Researcher: The surface this antibody Fv covers is a mostly helical patch with adjoining loops, where aromatic side chains lie beside acidic ones. It belongs to a plasmid-related antirestriction protein from Gammaproteobacteria.

The target sequence is MVIFTTMGQFCDDYLGGYWEYCTLSNGGAFIYPDLPQETLTLFNPHNGNEANVSCEAAGIAVCLMMYSLWSFQTESDILVDRFYQLHDYAAQHPERSAIFHLID

The starting design is VH: QVQLVQSGAEVKKPGASVKVSCKASGYTFRARAIHWVRQAPGQGLEWMGYIDPYDGMPKYHQNFKDRVTMTRDTSISTAYMELSRLRSDDTAVYYCARERFHYKHPGLFDYWGQGTTVTVSS VL: DIVMSQSPSSLSASVGDRVTITCKSSQSLLDSYYGVNFLAWYQQKPGKSPKLLIYWASTRASGVPDRFSGSGSGTDFTLTISSLQPEDFATYYCQQYSNGYTFGQGTKLEIK

In silico complex, binder last:
């Protein structure tokens, strides 16, 4: 699945595993890896930005990137809506600075 | 069923202003920039600028920035382009166009309005 | 502004012909960060709005027939129609979207 490949590109220590599915009260959704580490080090090769984040914040960052790319490639207005729903959630997240640094 | 529906044709005298509307439907209006492109009779396409409906911030091509104002009303999913101090060479078809979304790289125009003919004659 | 130059300004061809239209930009359109060229091609039929054909220089937009293809990188780009059909009578525009938005002057394609 493209999200597991994307996670592997951003996190050298990611070796696969189970993902948790989350729904948001504004209709959005995301998934994040269910890993034992309290934090992951993510590096975005497209902008050179790095951050230490929880698994949940890693999932948010990866899903924002995937919603953006897929909406452009598929011409999907639904995926654009999912991007902004998750973006609004991320803007209120305790790790918002790290998330937005990663996807900048 | 994305649609951009523009206001009707306008005839203006030199020195007047024109305001063209572009009503969007079939998608979340505030999620996409709306661009304005014009085409003089028998001529090519000329980009004028855009409005970002999320924050209401416009960007104008240098040739128009002194005379154009681009706005939006999110409550009715409508973008506007107003061009002032009209000259005869402003006679053209004016199009609105929706930018294809990407968070960080510039998009291109995936849906266009039907065009609004503006004629400026003395 | 990035200047976009199309060649030819017009051409006539028969149904079934292979047609090639070129577009040159005054600056490279290759974005090293995204690894793509910010170049699009549009088709415009008389009295109609433009229609997107190609983006990223070579990627066909949804619903566009296989006979349309784009190629090139940097400053030199080509739109090819491999087997011309009667409905392909139109004017074709290239467009850069790397820094602002600039269109070529257009190529009018007439079917014999």
């Amino acid at each position: 699945m493209v999200i597991f490949t994307t996670m592997g590109q951003f996190c050298d220590d990611y070796l696969g595993g189970y993902w948790e599915y989350c729904t948001l009260s504004n209709g959005g959704a995301f998934i994040y890896p269910d890993l034992p580490q309290e934090t992951l080090t993510l590096f975005n090769p497209h902008n050179g930005n790095e951050a230490n984040v929880s698994c949940e914040a890693a999932g948010i960052a990866v899903c924002l990137m995937m919603y953006s790319l897929w909406s452009f490639q598929t011409e999907s207005d639904i995926l654009v809506d999912r991007f902004y729903q998750l973006h609004d959630y991320a803007a209120q997240h305790p790790e918002r600075s790290a998330i937005f640094h990663l996807i900048d | 069923q994305v649609q951009l529906v523009q206001s009707g044709a306008e005839v203006k005298k030199p020195g007047a202003s024109v305001k063209v509307s572009c009503k969007a439907s079939g998608y979340t209006f505030r999620a996409r920039a709306i661009h304005w492109v014009r085409q003089a009779p028998g001529q090519g396409l000329e980009w004028m600028g855009y409005i970002d409906p999320y924050d209401g911030m416009p960007k104008y091509h240098q040739n128009f920035k002194d005379r154009v104002t681009m706005t939006r009303d999110t409550s009715i999913s409508t973008a506007y382009m107003e061009l002032s101090r009209l000259r005869s060479d402003d006679t053209a078809v004016y199009y609105c166009a929706r930018e294809r979304f990407h968070y960080k790289h510039p998009g291109l125009f995936d849906y266009w309005g039907q065009g609004t003919t503006v004629t400026v004659s003395s | 502004d990035i200047v976009m130059s199309q060649s030819p300004s017009s051409l006539s061809a028969s149904v079934g012909d292979r047609v090639t239209i070129t577009c040159k930009s005054s600056q490279s359109l290759l974005d090293s960060y995204y690894g793509v060229n910010f170049l699009a091609w549009y088709q415009q039929k008389p009295g109609k709005s433009p229609k997107l054909l190609i983006y990223w220089a070579s990627t066909r937009a949804s619903g566009v027939p296989d006979r349309f293809s784009g190629s090139g990188s940097g400053t030199d780009f080509t739109l090819t129609i491999s087997s011309l059909q009667p409905e392909d009578f139109a004017t074709y525009y290239c467009q850069q979207y790397s820094n602002g938005y600039t269109f070529g002057q257009g190529t009018k394609l007439e079917i014999k």

Modeller: Every structure and binding effect we discuss is inferred by computation rather than observed. Numbering runs sequentially along each chain, without an antibody scheme. Binder residues carry VH or VL, and the rest are the target's.

Researcher: Does VH R100->P + VL Y33->R make this a better or a worse binder?

Modeller: A far worse one, by prediction. In CDR-H3, VH R100 lies against F72, hydrogen-bonds to its backbone and forms a salt bridge with E75. VL Y33 hydrogen-bonds to the loop backbone at H46 and N47. The mutant cannot be placed reliably. Proline lacks arginine's charge and reach and may distort the loop, but the two effects cannot be separated.

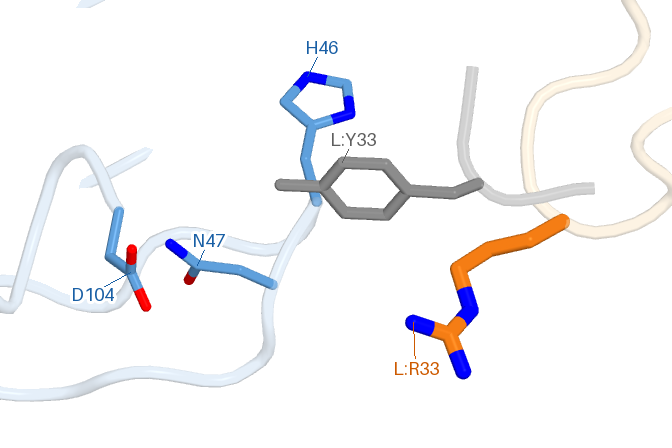
VL Y33->R laid onto the earlier design's pose near H46, N47 and D104, with the old side chain gray, the new one orange and target residues blue. Throughout, dashed lines are the polar contacts of just the one model drawn; the text goes by what most predictions agree on, which may be fewer bonds.

Researcher: Could VH F101->G + VL A61->H weaken the interaction?

Modeller: Yes, it is predicted to. The VH F101 ring rests against the helical residues S68, V80, F83 and Y84, while VL A61 only grazes E75. The new contacts are uncertain, but glycine would probably leave that largely hydrophobic patch uncovered. The histidine may also contribute.

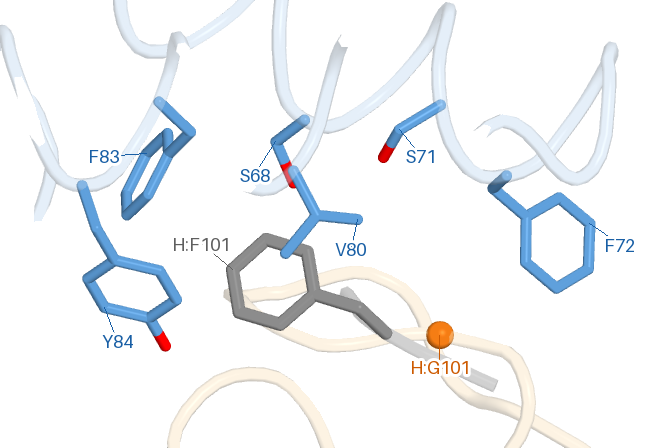
VH F101->G with target S68, V80, F83 and Y84.

Researcher: Does VH R32->A + VH R98->H give the target a stronger partner?

Modeller: No, a weaker one is expected. Both arginines form salt bridges with D77, and VH R32 also contacts V80. No dependable pose emerges, but alanine is uncharged and histidine is shorter and mostly neutral, so D77 plausibly loses its charge partners.

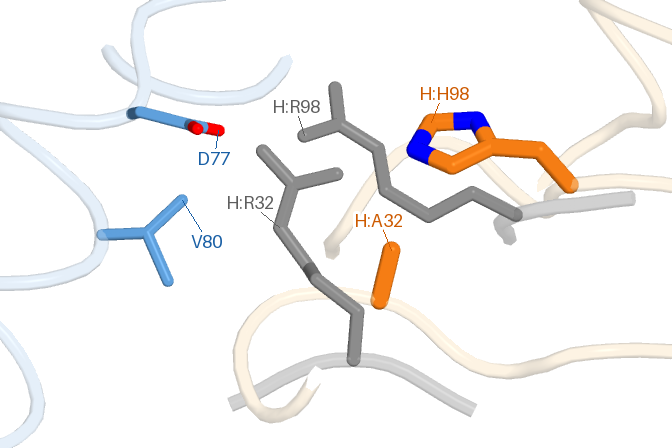
VH R32->A + VH R98->H with target D77 and V80.

Researcher: Would VH F101->L + VH H102->L strengthen the grip?

Modeller: No, the modelled grip weakens. The substitutions remove the ring covering V80, F83 and Y84, along with the VH H102 ring against F72. Where the leucines would sit is unresolved. They are hydrophobic, but their branched shapes may match this aromatic surface less well than flat rings do.

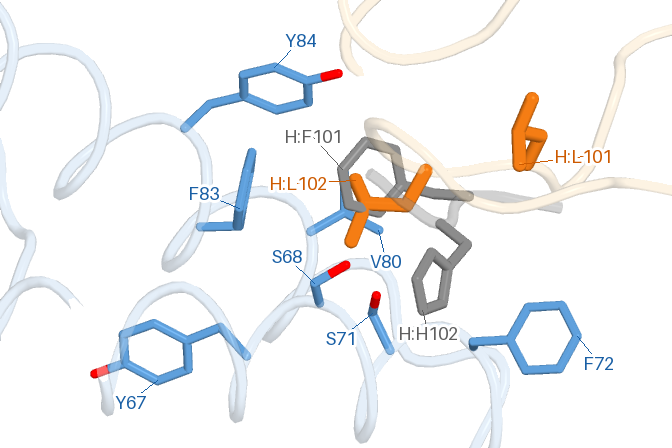
VH F101->L + VH H102->L with target S68, F72, V80, F83 and Y84.

Researcher: Is the binder better or worse with VH L108->V + VL A61->K?

Modeller: Better in the predictions, so this becomes the working design. VL K61, in CDR-L2, forms a salt bridge with E75, which alanine hardly reaches. The shorter VH V108 gives up most of leucine's contact with F72. Elsewhere, VH H102 meets L69, VL Y34 meets H46, and VL Y33 gains a backbone hydrogen bond to H46. The salt bridge is a plausible cause, though this pair alone cannot establish that.

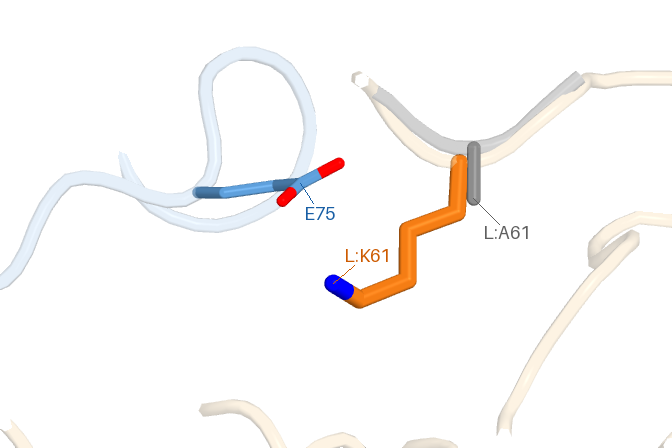
VL A61->K with target E75.

Researcher: Could VH R100->W weaken the interaction?

Modeller: Yes, the predicted loss is large. Arginine combines contact with F72, a hydrogen bond to its backbone and a salt bridge to E75. The mutant has no trustworthy placement, but tryptophan cannot supply the charge, and its rigid bulk may fit poorly where a flexible chain lies.

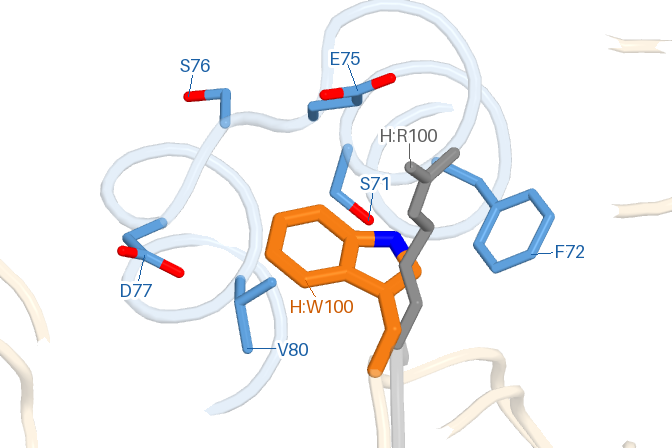
VH R100->W with target S71, F72, E75 and D77.

Researcher: Is VH T28->A + VH Y103->R a stronger partner than the working design?

Modeller: No, it is computed to be much weaker. VH T28 hydrogen-bonds to D81. VH Y103 lies against F83 and I103 while its backbone bonds to S68. The mutant's geometry is uncertain. Alanine removes a hydroxyl and arginine would bring charge to a hydrophobic spot, so either could be costly.

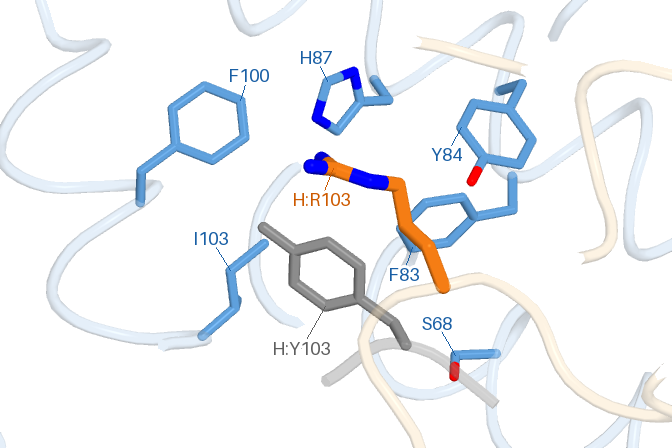
VH Y103->R laid onto the earlier design's pose near target S68, F83, H87 and I103.

Researcher: Would VH A31->Y tighten the hold on the target?

Modeller: Yes, predicted binding strengthens, and the substitution joins the working design. Alanine at this CDR-H1 position contacts only Y84, whereas tyrosine lies against both D81 and Y84. Those residues are about a helical turn apart, so the larger side chain probably helps by covering more of that helix face.

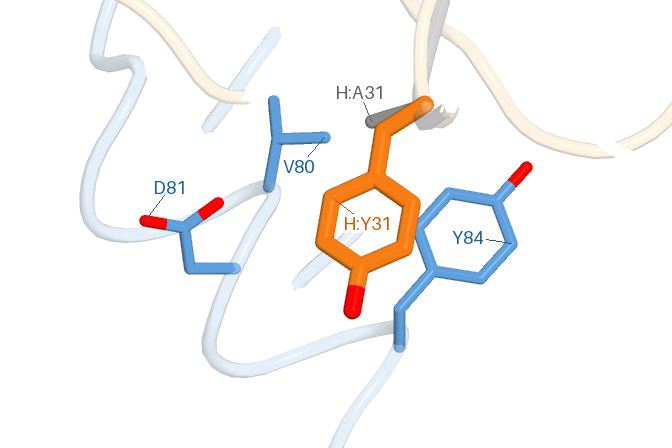
VH A31->Y with target V80, D81 and Y84.

Researcher: Does VL K61->A make a better or a worse binder?

Modeller: A worse one, as modelled, so lysine stays. Alanine loses the salt bridge to E75, and neighbouring VL S62 loses a hydrogen bond to the same glutamate. This isolates the position and supports the inference that lysine helps in the earlier pair.

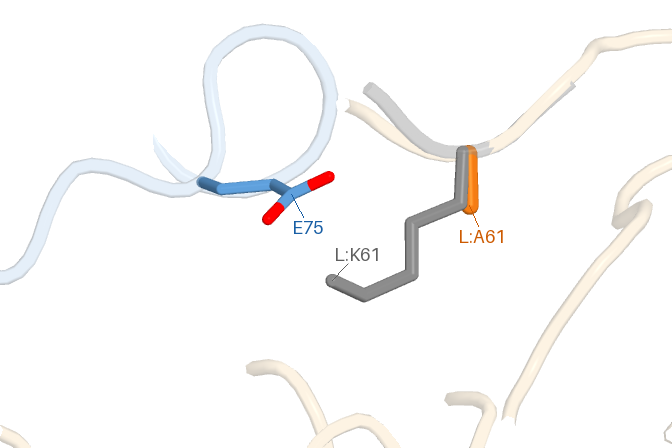
VL K61->A with target E75.

Researcher: Could VH G107->S + VH V108->L weaken the interaction?

Modeller: Unlikely; it is predicted to strengthen it, and both enter the working design. The restored VH L108 reaches F72, whereas valine has no consistent target contact, and VL Y33 gains contact with P45. VH S107 only brushes F72, as glycine does. Better coverage of F72 is a reasonable explanation, though serine might also influence the loop's shape.

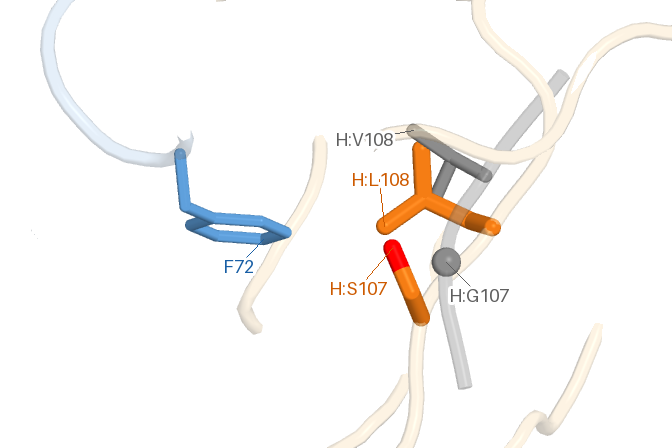
VH G107->S + VH V108->L with target F72.

Researcher: Does VL Y34->H offer the target a stronger partner?

Modeller: No, a roughly equivalent one is predicted, and the working design keeps tyrosine. Either ring in this CDR-L1 position rests against H46, and histidine adds a hydrogen bond to it. That bond may only repay the cost of taking polar groups out of water.

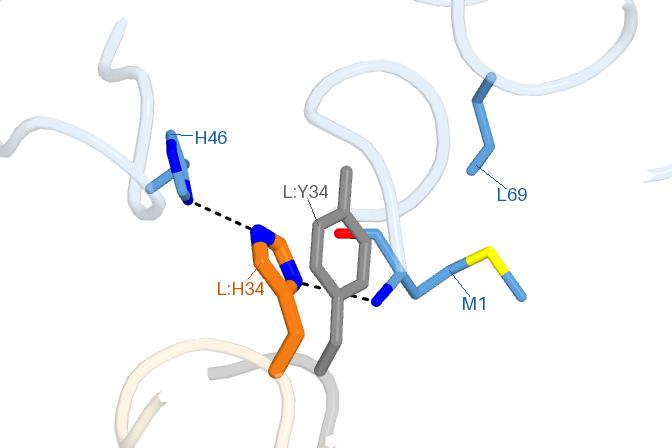
VL Y34->H with target M1, H46 and L69.

Researcher: Would VH F101->L on its own strengthen the grip?

Modeller: No, the computed grip weakens sharply. Leucine keeps V80 and Y84 but loses S68 and F83. Next door, VH R100 loses its contact and hydrogen bond with F72 and its salt bridge with E75. New contacts from VH Y31 to Q85 and D88, and from VH R32 to the D77 backbone, do not compensate. Phenylalanine seems both to fill its own site and to position its neighbour.

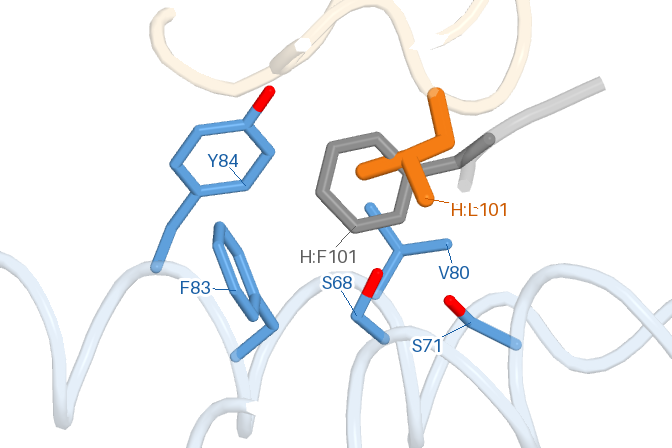
VH F101->L with target S68, S71, V80, F83 and Y84.

Researcher: Is the binder better or worse with VH Y103->W + VL Y55->F?

Modeller: Neither; predicted binding stays comparable, and the working design is unchanged. VH W103 keeps the contacts with S68, F83 and I103, reaches H87 and hydrogen-bonds to the I103 backbone. In the framework, VL F55 meets F72 as tyrosine does. VL S62 loses a hydrogen bond to E75. Both aromatic swaps appear tolerated, although opposing effects could be cancelling.

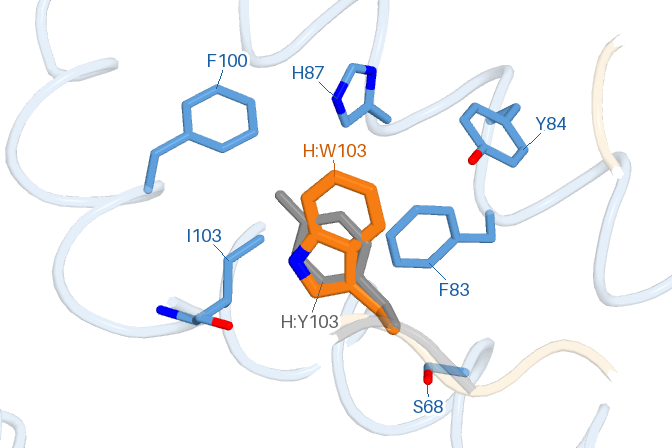
VH Y103->W with target S68, F83, H87 and I103.

Researcher: Could VH Y31->L + VH F101->L weaken the interaction?

Modeller: Yes, a large weakening is expected. Both original rings border Y84, with VH Y31 extending to D81 and VH F101 to S68, V80 and F83. The leucines cannot be located with confidence. The result agrees with VH F101->L alone, so the share due to VH Y31->L is unknown.

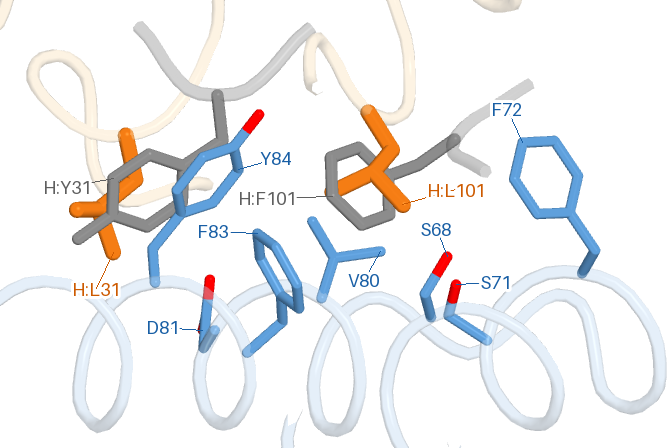
VH Y31->L + VH F101->L with target S68, V80, D81, F83 and Y84.

Researcher: Does VH K104->F + VL Y33->F make a stronger partner than the working design?

Modeller: No, a weaker one in the predictions. VH K104 forms a salt bridge with the target's D104, while phenylalanine instead lies against L64, M65, S68 and I103. VL F33 retains P45 and H46. VH H102 loses L69 but bonds to S68, and VH H105 gains F72. The added hydrophobic contact may not repay the lost charge pair, though the missing VL Y33 hydroxyl could matter too.

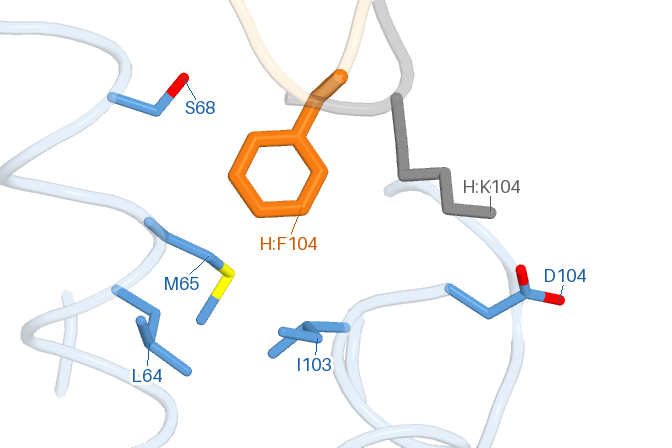
VH K104->F with target L64, M65, S68, I103 and D104.

Researcher: Would VH G26->R + VH Y103->M strengthen the grip?

Modeller: No, modelled binding is far weaker. VH position 26 scarcely reaches D77 with either residue. VH M103 preserves the contacts with S68, F83 and I103 and adds M65, and VH H105 gains F72. However, VH Y54 loses H87, VH H102 loses L69 and VL Y33 loses P45. A ring at VH position 103 may support the wider interface, but the contacts do not clearly explain so large a drop, and neither substitution is isolated.

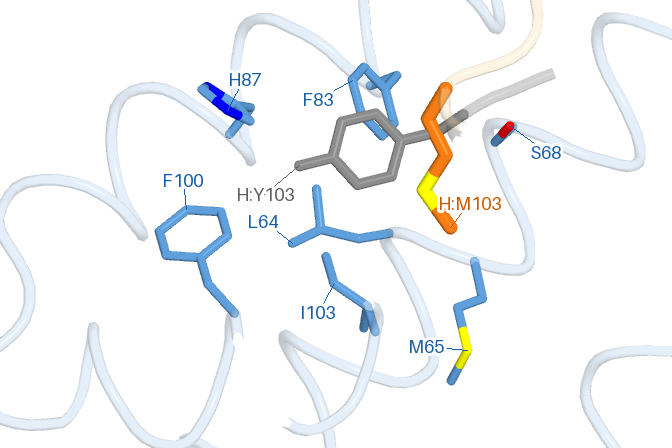
VH Y103->M with target M65, S68, F83, H87 and I103.

Researcher: Which design comes out best overall?

Modeller: The working design carrying VH A31->Y + VH G107->S + VL A61->K, with VH L108 as it is at the start. It is predicted to bind far better than the starting design, and its interface is modelled with confidence.

Its sequence is VH: QVQLVQSGAEVKKPGASVKVSCKASGYTFRYRAIHWVRQAPGQGLEWMGYIDPYDGMPKYHQNFKDRVTMTRDTSISTAYMELSRLRSDDTAVYYCARERFHYKHPSLFDYWGQGTTVTVSS VL: DIVMSQSPSSLSASVGDRVTITCKSSQSLLDSYYGVNFLAWYQQKPGKSPKLLIYWASTRKSGVPDRFSGSGSGTDFTLTISSLQPEDFATYYCQQYSNGYTFGQGTKLEIK

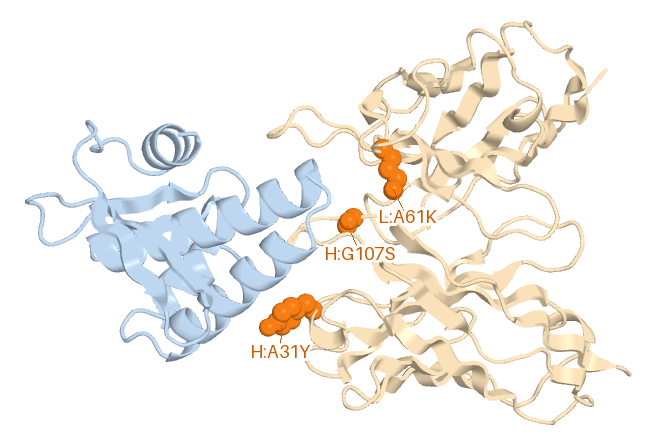
The whole final complex, with the target pale blue, the binder pale orange and the side chains that differ from the start as orange spheres.

Researcher: What does this target want from a binder?

Modeller: The predictions favor aromatic rings against its helices. The clearest cases are VH F101 over S68, V80, F83 and Y84, and VH Y31 along D81 and Y84. Paired substitutions also point to tyrosine or tryptophan at VH position 103, and to VH L108 against F72, accompanied by VH S107.

They also favor positive side chains facing the acidic residues. Single substitutions support VH R100 and VL K61 at E75. The support for VH R32 and VH R98 at D77, and for VH K104 at the target's D104, comes only from pairs.

The predictions argue against shrinking VH F101, even to leucine, and against trading salt bridges for hydrophobic bulk. Ring-for-ring swaps at VL Y34 and VL Y55 look tolerable, but an extra hydrogen bond or contact is not enough reason to expect tighter binding, especially when neighbouring residues lose theirs.